Engineer: The target is an acyltransferase from Cyanobacteriota: MQTAQDKKLRYQICCEKLPLAVYREVAAHLRQVEGVETGLIPQQSQHFDYTQSQVGGLWVEYSEQVNPGARQQVDRILAYYSDRFGPWEPS

The starting nanobody, numbered sequentially along its chain, is: EVQLVESGGGLVQTGDSLRLSCAASGSDDEIILMAWFRQAPGKQRELVARVLLVSQKKYADFAKVRFTISRDTAKQTVYLQMSSLRPEDTAVYYCAVRENRSSYWGQGTQVTVSS

Predicted complex (target, then binder):
Amino acid sequence: MQTAQDKKLRYQICCEKLPLAVYREVAAHLRQVEGVETGLIPQQSQHFDYTQSQVGGLWVEYSEQVNPGARQQVDRILAYYSDRFGPWEPS
Amino acid sequence: EVQLVESGGGLVQTGDSLRLSCAASGSDDEIILMAWFRQAPGKQRELVARVLLVSQKKYADFAKVRFTISRDTAKQTVYLQMSSLRPEDTAVYYCAVRENRSSYWGQGTQVTVSS
Repeated sequence: MQTAQDKKLRYQICCEKLPLAVYREVAAHLRQVEGVETGLIPQQSQHFDYTQSQVGGLWVEYSEQVNPGARQQVDRILAYYSDRFGPWEPS
Repeated sequence: EVQLVESGGGLVQTGDSLRLSCAASGSDDEIILMAWFRQAPGKQRELVARVLLVSQKKYADFAKVRFTISRDTAKQTVYLQMSSLRPEDTAVYYCAVRENRSSYWGQGTQVTVSS
């Protein structure tokens, strides 16, 4: 059972072949949602491929007091990019 | 601990519809993914459909036209609406849920489609 004092939800997602500049754009949009923090996850692969992003994904974190609509707003932001770049996957 | 309760399976005829339900309870964290898998006898378990977060859906090719996944986040319940069922859809259907980094599986519900 998690302790009562620190119940922040944090998850990780990635989108195959999403460019670094787009990851930064996504993160910027997500940070504008009240109660939401996010950051980039470095690429974990040891194999360098110049055609691949140097970013392996995003982490997203909600505060305990986050507005119920924040999850829907995050979902709408992520959907905009998945329509253009392909599906998000949990990582 | 997340606990999963599946329902809605059964014996139906070719062409019928079924709706599967899976209710999750006991979650301490955000459930980020809810999914349906199926396993026919002698075959590997395969993804049918999943919802990431609220509405980010993905379907297996065989399911894209005939099946619809949806999630009710208030009830933490995922549904699979199956239409135009065929004998090859006969399988045990499993609910799967991901909570942060932990995954949980239901016990499965049998769907049998007769000719």

Analyst: All structures and outcomes here are computed by a model, and none is measured.

Engineer: What about the nanobody's Leu53 to Asn in CDR2, with Asn100 to Leu in CDR3?

Analyst: That mutant ranks far lower and is dropped. Leu53 rests against target Tyr11, while Asn100 only grazes target Arg10 and Tyr11. The mutant has no reliable placement, so losing a hydrophobic partner for Tyr11 is just one possible cause.

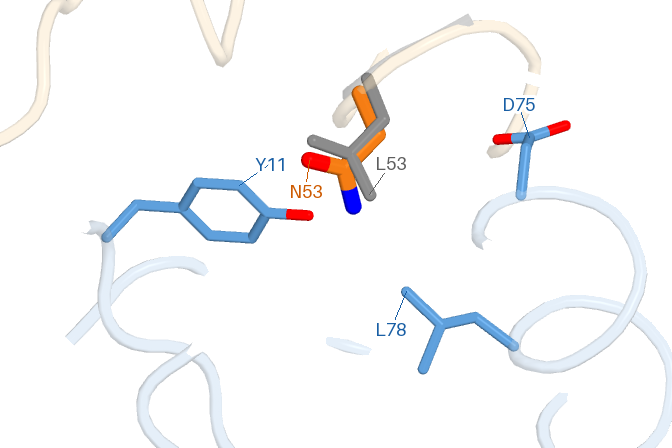
Leu53 to Asn, overlaid on the earlier pose near target Tyr11, with the old side chain gray, the new orange and target residues blue. Here and below, any dashes link polar atoms that lie close in one sampled model; some don't hold up in repeat predictions, and the text doesn't count them.

Engineer: And Asn100 to Gln alone?

Analyst: It is predicted to bind better and becomes the template, our running best. Gln100 lies against target Tyr11 and Gln12 and hydrogen-bonds to the Gln12 backbone. Its extra methylene probably brings the amide within reach of that strand.

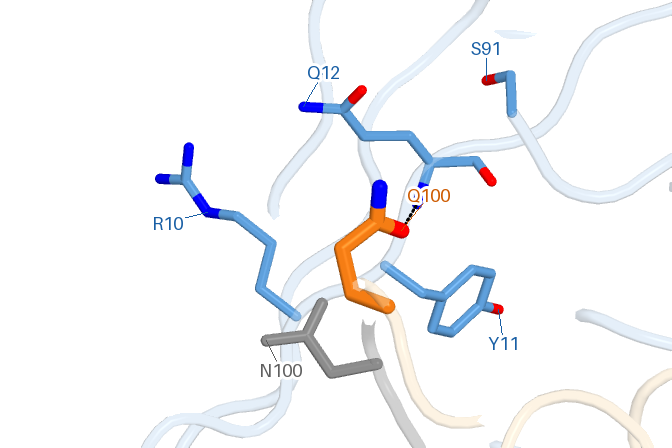
Asn100 to Gln beside target Tyr11 and Gln12.

Engineer: Asp28 to Tyr in CDR1, with Gln56 to Arg in CDR2?

Analyst: This pair is computed to be strongly unfavorable, so the template stays. Asp28 skims target Lys7 and Lys8, and Gln56 hydrogen-bonds to target Asp75. Arginine might seem to suit an aspartate, but the model cannot confidently place the mutant, and either swap could be responsible.

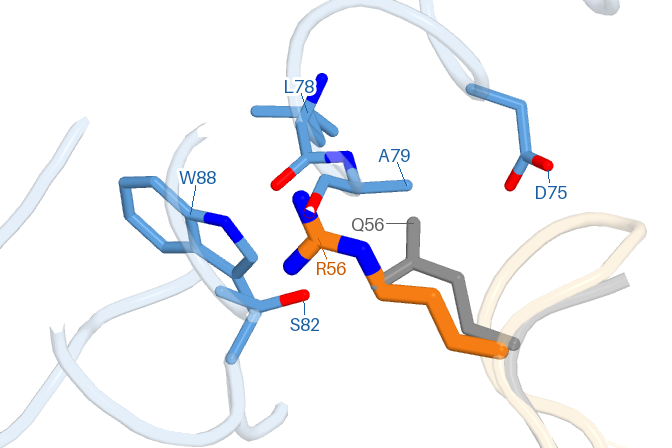
Gln56 to Arg, overlaid on the earlier pose near target Asp75, Leu78 and Ala79.

Engineer: Ile32 to Leu in CDR1, with Leu52 to Phe in CDR2?

Analyst: The mutant ranks higher, and both swaps carry forward. Leu32 keeps isoleucine's contacts with target Tyr11 and Pro90. Phe52 still meets target Trp88 and Pro90 and also reaches Ile13, although the binder's Lys58 loses its salt bridge to target Glu89. The ring may fill this hydrophobic patch better, but neither swap is isolated.

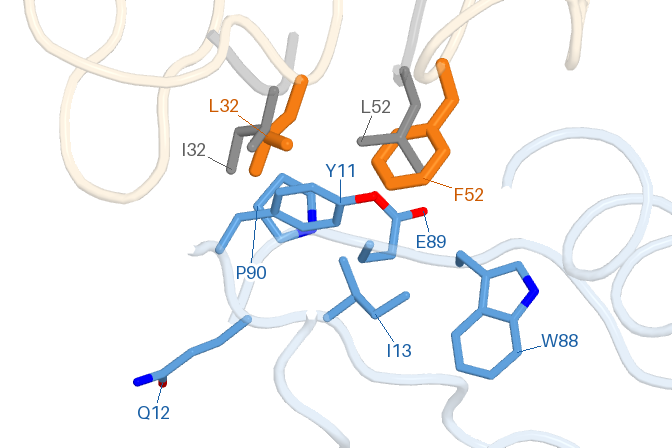
Leu52 to Phe and Ile32 to Leu among target Tyr11, Ile13, Trp88 and Pro90.

Engineer: Asp28 to Asn, with Arg50 to Pro in CDR2?

Analyst: By the model, it is much less likely to bind, and the template stands. Asp28 has no consistent target contact, whereas Arg50 forms a salt bridge with target Glu89. Proline removes that charge and could distort the binder's strand, making it the likelier cause, though no dependable pose emerges.

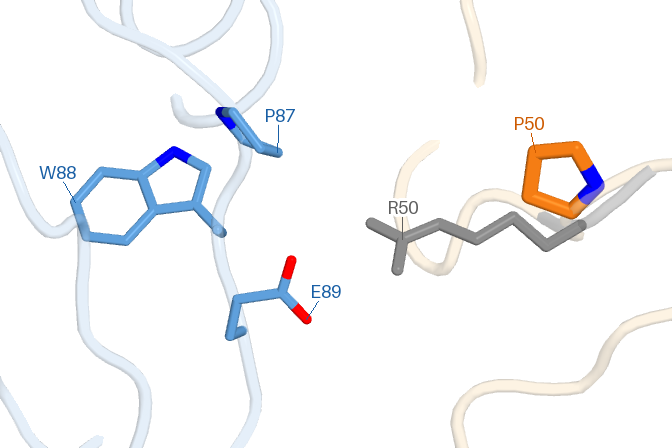
Arg50 to Pro, overlaid on the earlier pose near target Trp88 and Glu89.

Engineer: Val54 to Gln and Gln56 to Ile, both in CDR2?

Analyst: Together they are computed to be favorable and give a new template. Gln54 keeps valine's contact and backbone hydrogen bond with target Asp75. Ile56 gives up glutamine's hydrogen bonds to Asp75 but sits against it, Leu78 and Ala79. A nonpolar side chain plausibly suits that helix face, though Gln54 may contribute.

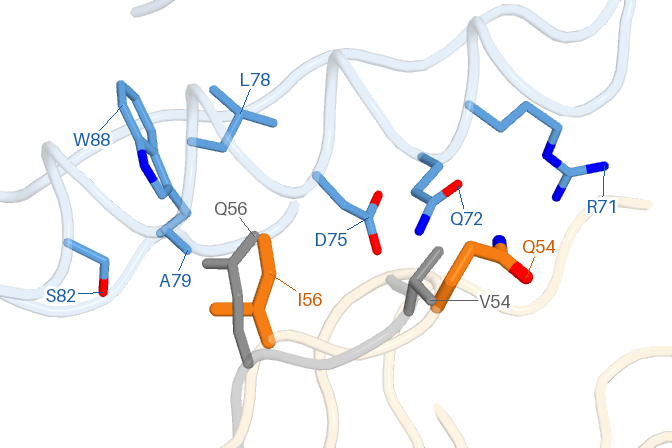
Gln56 to Ile and Val54 to Gln along target Asp75, Leu78 and Ala79.

Engineer: Leu32 to Asn, with Phe52 to Leu?

Analyst: Predicted binding is far worse, so neither is kept. Leu32 covers target Tyr11 and Pro90, and Phe52 spans target Ile13 and Trp88 through Pro90. The mutant's placement is uncertain, but earlier templates accommodate Leu52, which points toward polar Asn32 suiting those rings poorly.

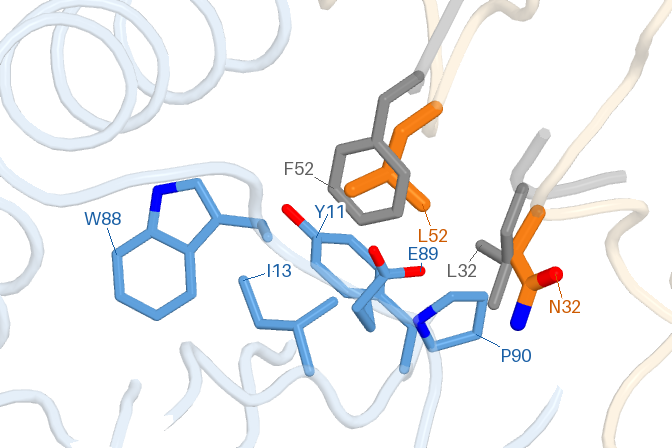
Phe52 to Leu and Leu32 to Asn near target Tyr11, Ile13, Trp88 and Pro90.

Engineer: Glu30 to Ser in CDR1, with Leu53 to Ile?

Analyst: The template holds, as this ranks much lower. Glu30 lies against target Leu9 and forms a salt bridge with Arg71; Ser30 only brushes target Leu9 and Arg10. Ile53 still meets target Tyr11. Lost cover on Leu9 or altered branching at position 53 could matter, and this pair cannot separate them.

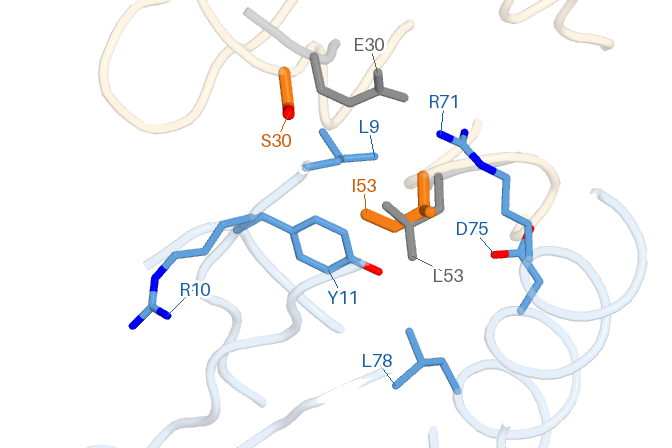
Leu53 to Ile and Glu30 to Ser near target Leu9, Tyr11 and Arg71.

Engineer: Ile56 to Val, with Gln100 to Arg?

Analyst: They are computed to be very unfavorable and are discarded. The shorter Val56 no longer reaches target Leu78. Arg100 loses the hydrogen bond to target Gln12 and merely skims Pro90 and Ser91. Either loss might explain the result, which comes despite a new salt bridge between binder Arg98 and target Glu89.

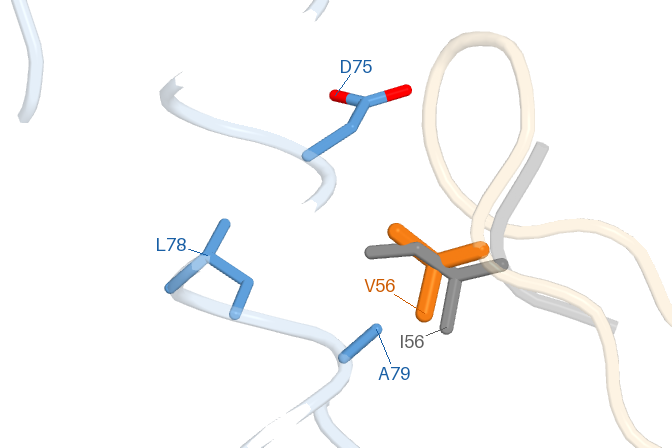
Ile56 to Val beside target Asp75, Leu78 and Ala79.

Engineer: Phe52 to Leu, with Ile56 to Leu?

Analyst: Predicted binding is essentially unchanged, and so is the template. Leu52 loses target Ile13 and Glu89 but retains Trp88 and Pro90. Leu56 loses target Asp75 but retains Leu78 and Ala79. The remaining hydrophobic contacts appear sufficient.

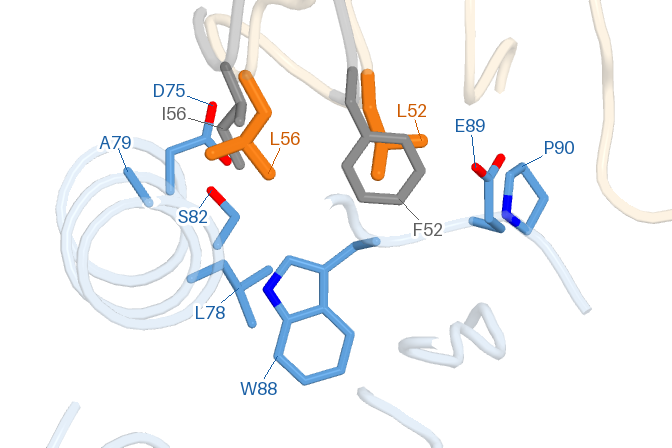
Phe52 to Leu and Ile56 to Leu near target Leu78, Ala79, Trp88 and Pro90.

Engineer: Phe52 to Ile by itself?

Analyst: It is less likely to bind, by the model, so Phe52 stays. Ile52 keeps target Trp88, Glu89 and Pro90 and loses Ile13. Leucine loses Ile13 too, so the contacts don't explain the difference; branching next to the backbone may fit poorly here.

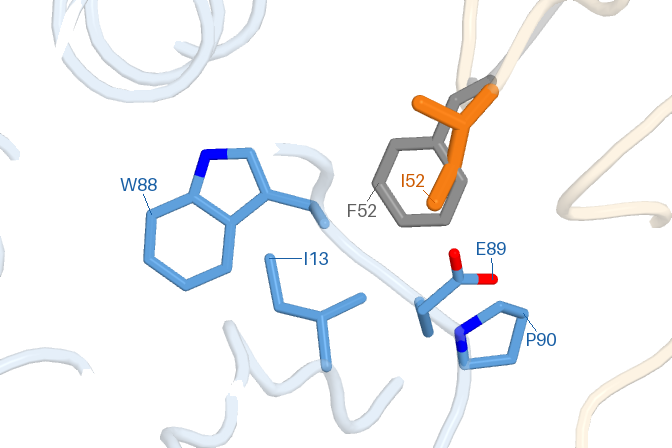
Phe52 to Ile among target Ile13, Trp88, Glu89 and Pro90.

Engineer: Arg98 to Ile and Gln100 to Tyr, both in CDR3?

Analyst: This mutant ranks lower and is set aside. Arg98 leans on target Pro90 and hydrogen-bonds to its backbone, whereas Ile98 hardly reaches it. Tyr100 leaves target Gln12 for Ser91. Losing these hydrogen bonds to the target backbone is a plausible cause.

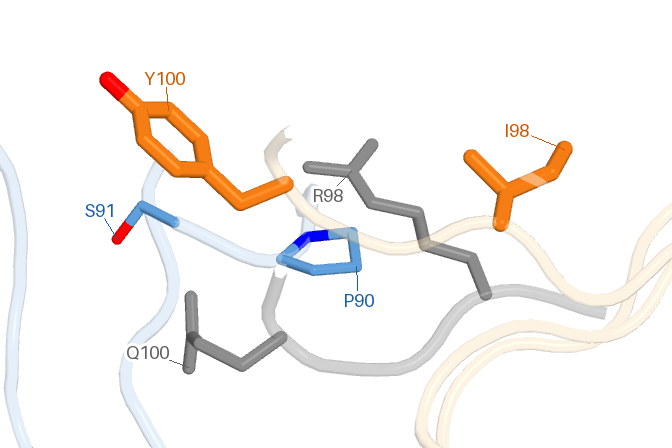
Gln100 to Tyr and Arg98 to Ile near target Pro90 and Ser91, with the old binder overlaid on the new pose.

Engineer: Gln54 to Glu, with Lys58 to His in CDR2?

Analyst: The pair is computed to be neutral and is not adopted. Glu54 nestles less against target Asp75 but keeps the backbone hydrogen bond, which needs no particular side chain. Lys58 only grazes target Pro87, so His58 probably loses little by having no steady contact.

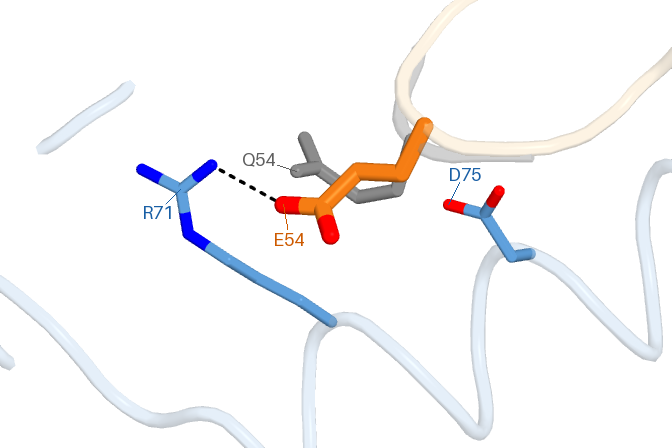
Gln54 to Glu near target Arg71 and Asp75.

Engineer: Glu30 to Pro?

Analyst: It ranks level with the template, which keeps Glu30. Pro30 maintains contact with target Leu9 without the salt bridge to Arg71. That suggests the bridge is dispensable and is unlikely by itself to explain the serine mutant's drop.

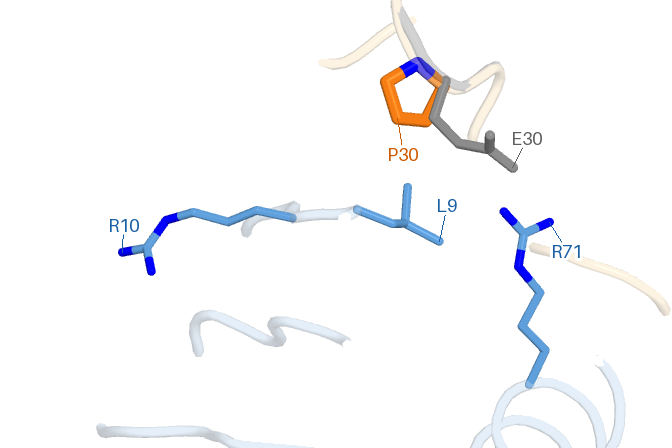
Glu30 to Pro beside target Leu9 and Arg71.

Engineer: Lys57 to Thr in CDR2?

Analyst: The model finds it about as likely to bind, so Lys57 remains. Neither side chain has a lasting contact with the target.

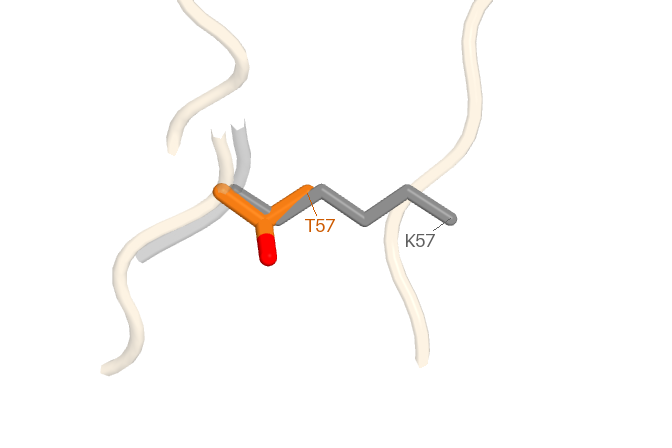
Lys57 to Thr, with no target residue close enough to draw.

Engineer: Phe52 to Leu, with Lys58 to Ile?

Analyst: The ranking barely moves, and the template stays. Leu52 again keeps target Trp88 and Pro90 while losing Ile13 and Glu89. Ile58 settles against target Pro87, and binder Arg101 gains a hydrogen bond to the backbone of target Ser91, with no net predicted benefit.

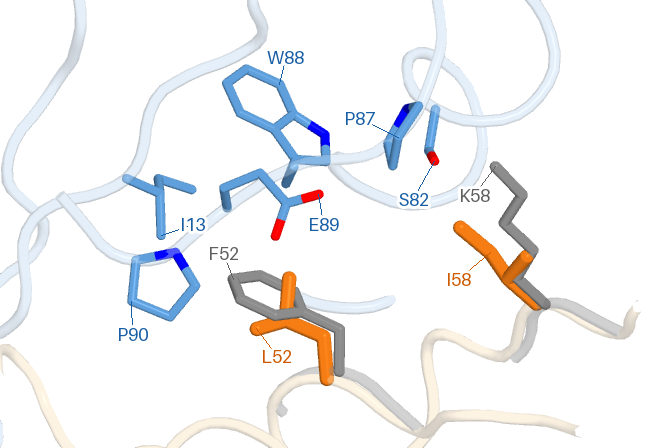
Phe52 to Leu and Lys58 to Ile near target Pro87, Trp88 and Pro90.

Engineer: Which design is best overall?

Analyst: The template with Leu32, Phe52, Gln54, Ile56 and Gln100 ranks far above the start and has a confidently modelled interface: EVQLVESGGGLVQTGDSLRLSCAASGSDDEILLMAWFRQAPGKQRELVARVFLQSIKKYADFAKVRFTISRDTAKQTVYLQMSSLRPEDTAVYYCAVREQRSSYWGQGTQVTVSS

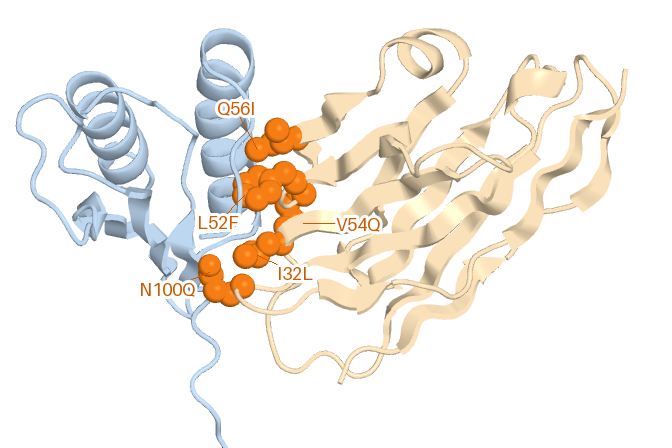
The final complex, with the target pale blue, the binder pale orange and side chains that differ from the start as orange spheres.

Engineer: What does this target want from a binder?

Analyst: The predictions favor hydrophobic side chains at the center: Leu32 against target Tyr11 and Pro90, Leu53 against Tyr11, Phe or Leu at binder position 52 against Trp88 and Pro90, and Ile or Leu at 56 against Leu78 and Ala79.

Around them, the clearest single gain is binder Gln100, whose amide reaches the target's Gln12 backbone. The best design also pairs Arg50 with target Glu89, Arg98 with the Pro90 backbone, and Ser55 and the backbone of binder residue 54 with Asp75. Binder position 30 accepts Glu or Pro against target Leu9, while 54, 57 and 58 tolerate the swaps tried.

The predictions argue directly against Ile52. With less certainty, because they come in pairs, they also disfavor Ser30, Asn32, Pro50, Asn or Ile at 53, Val or Arg at 56, Ile98, and Leu, Arg or Tyr at 100.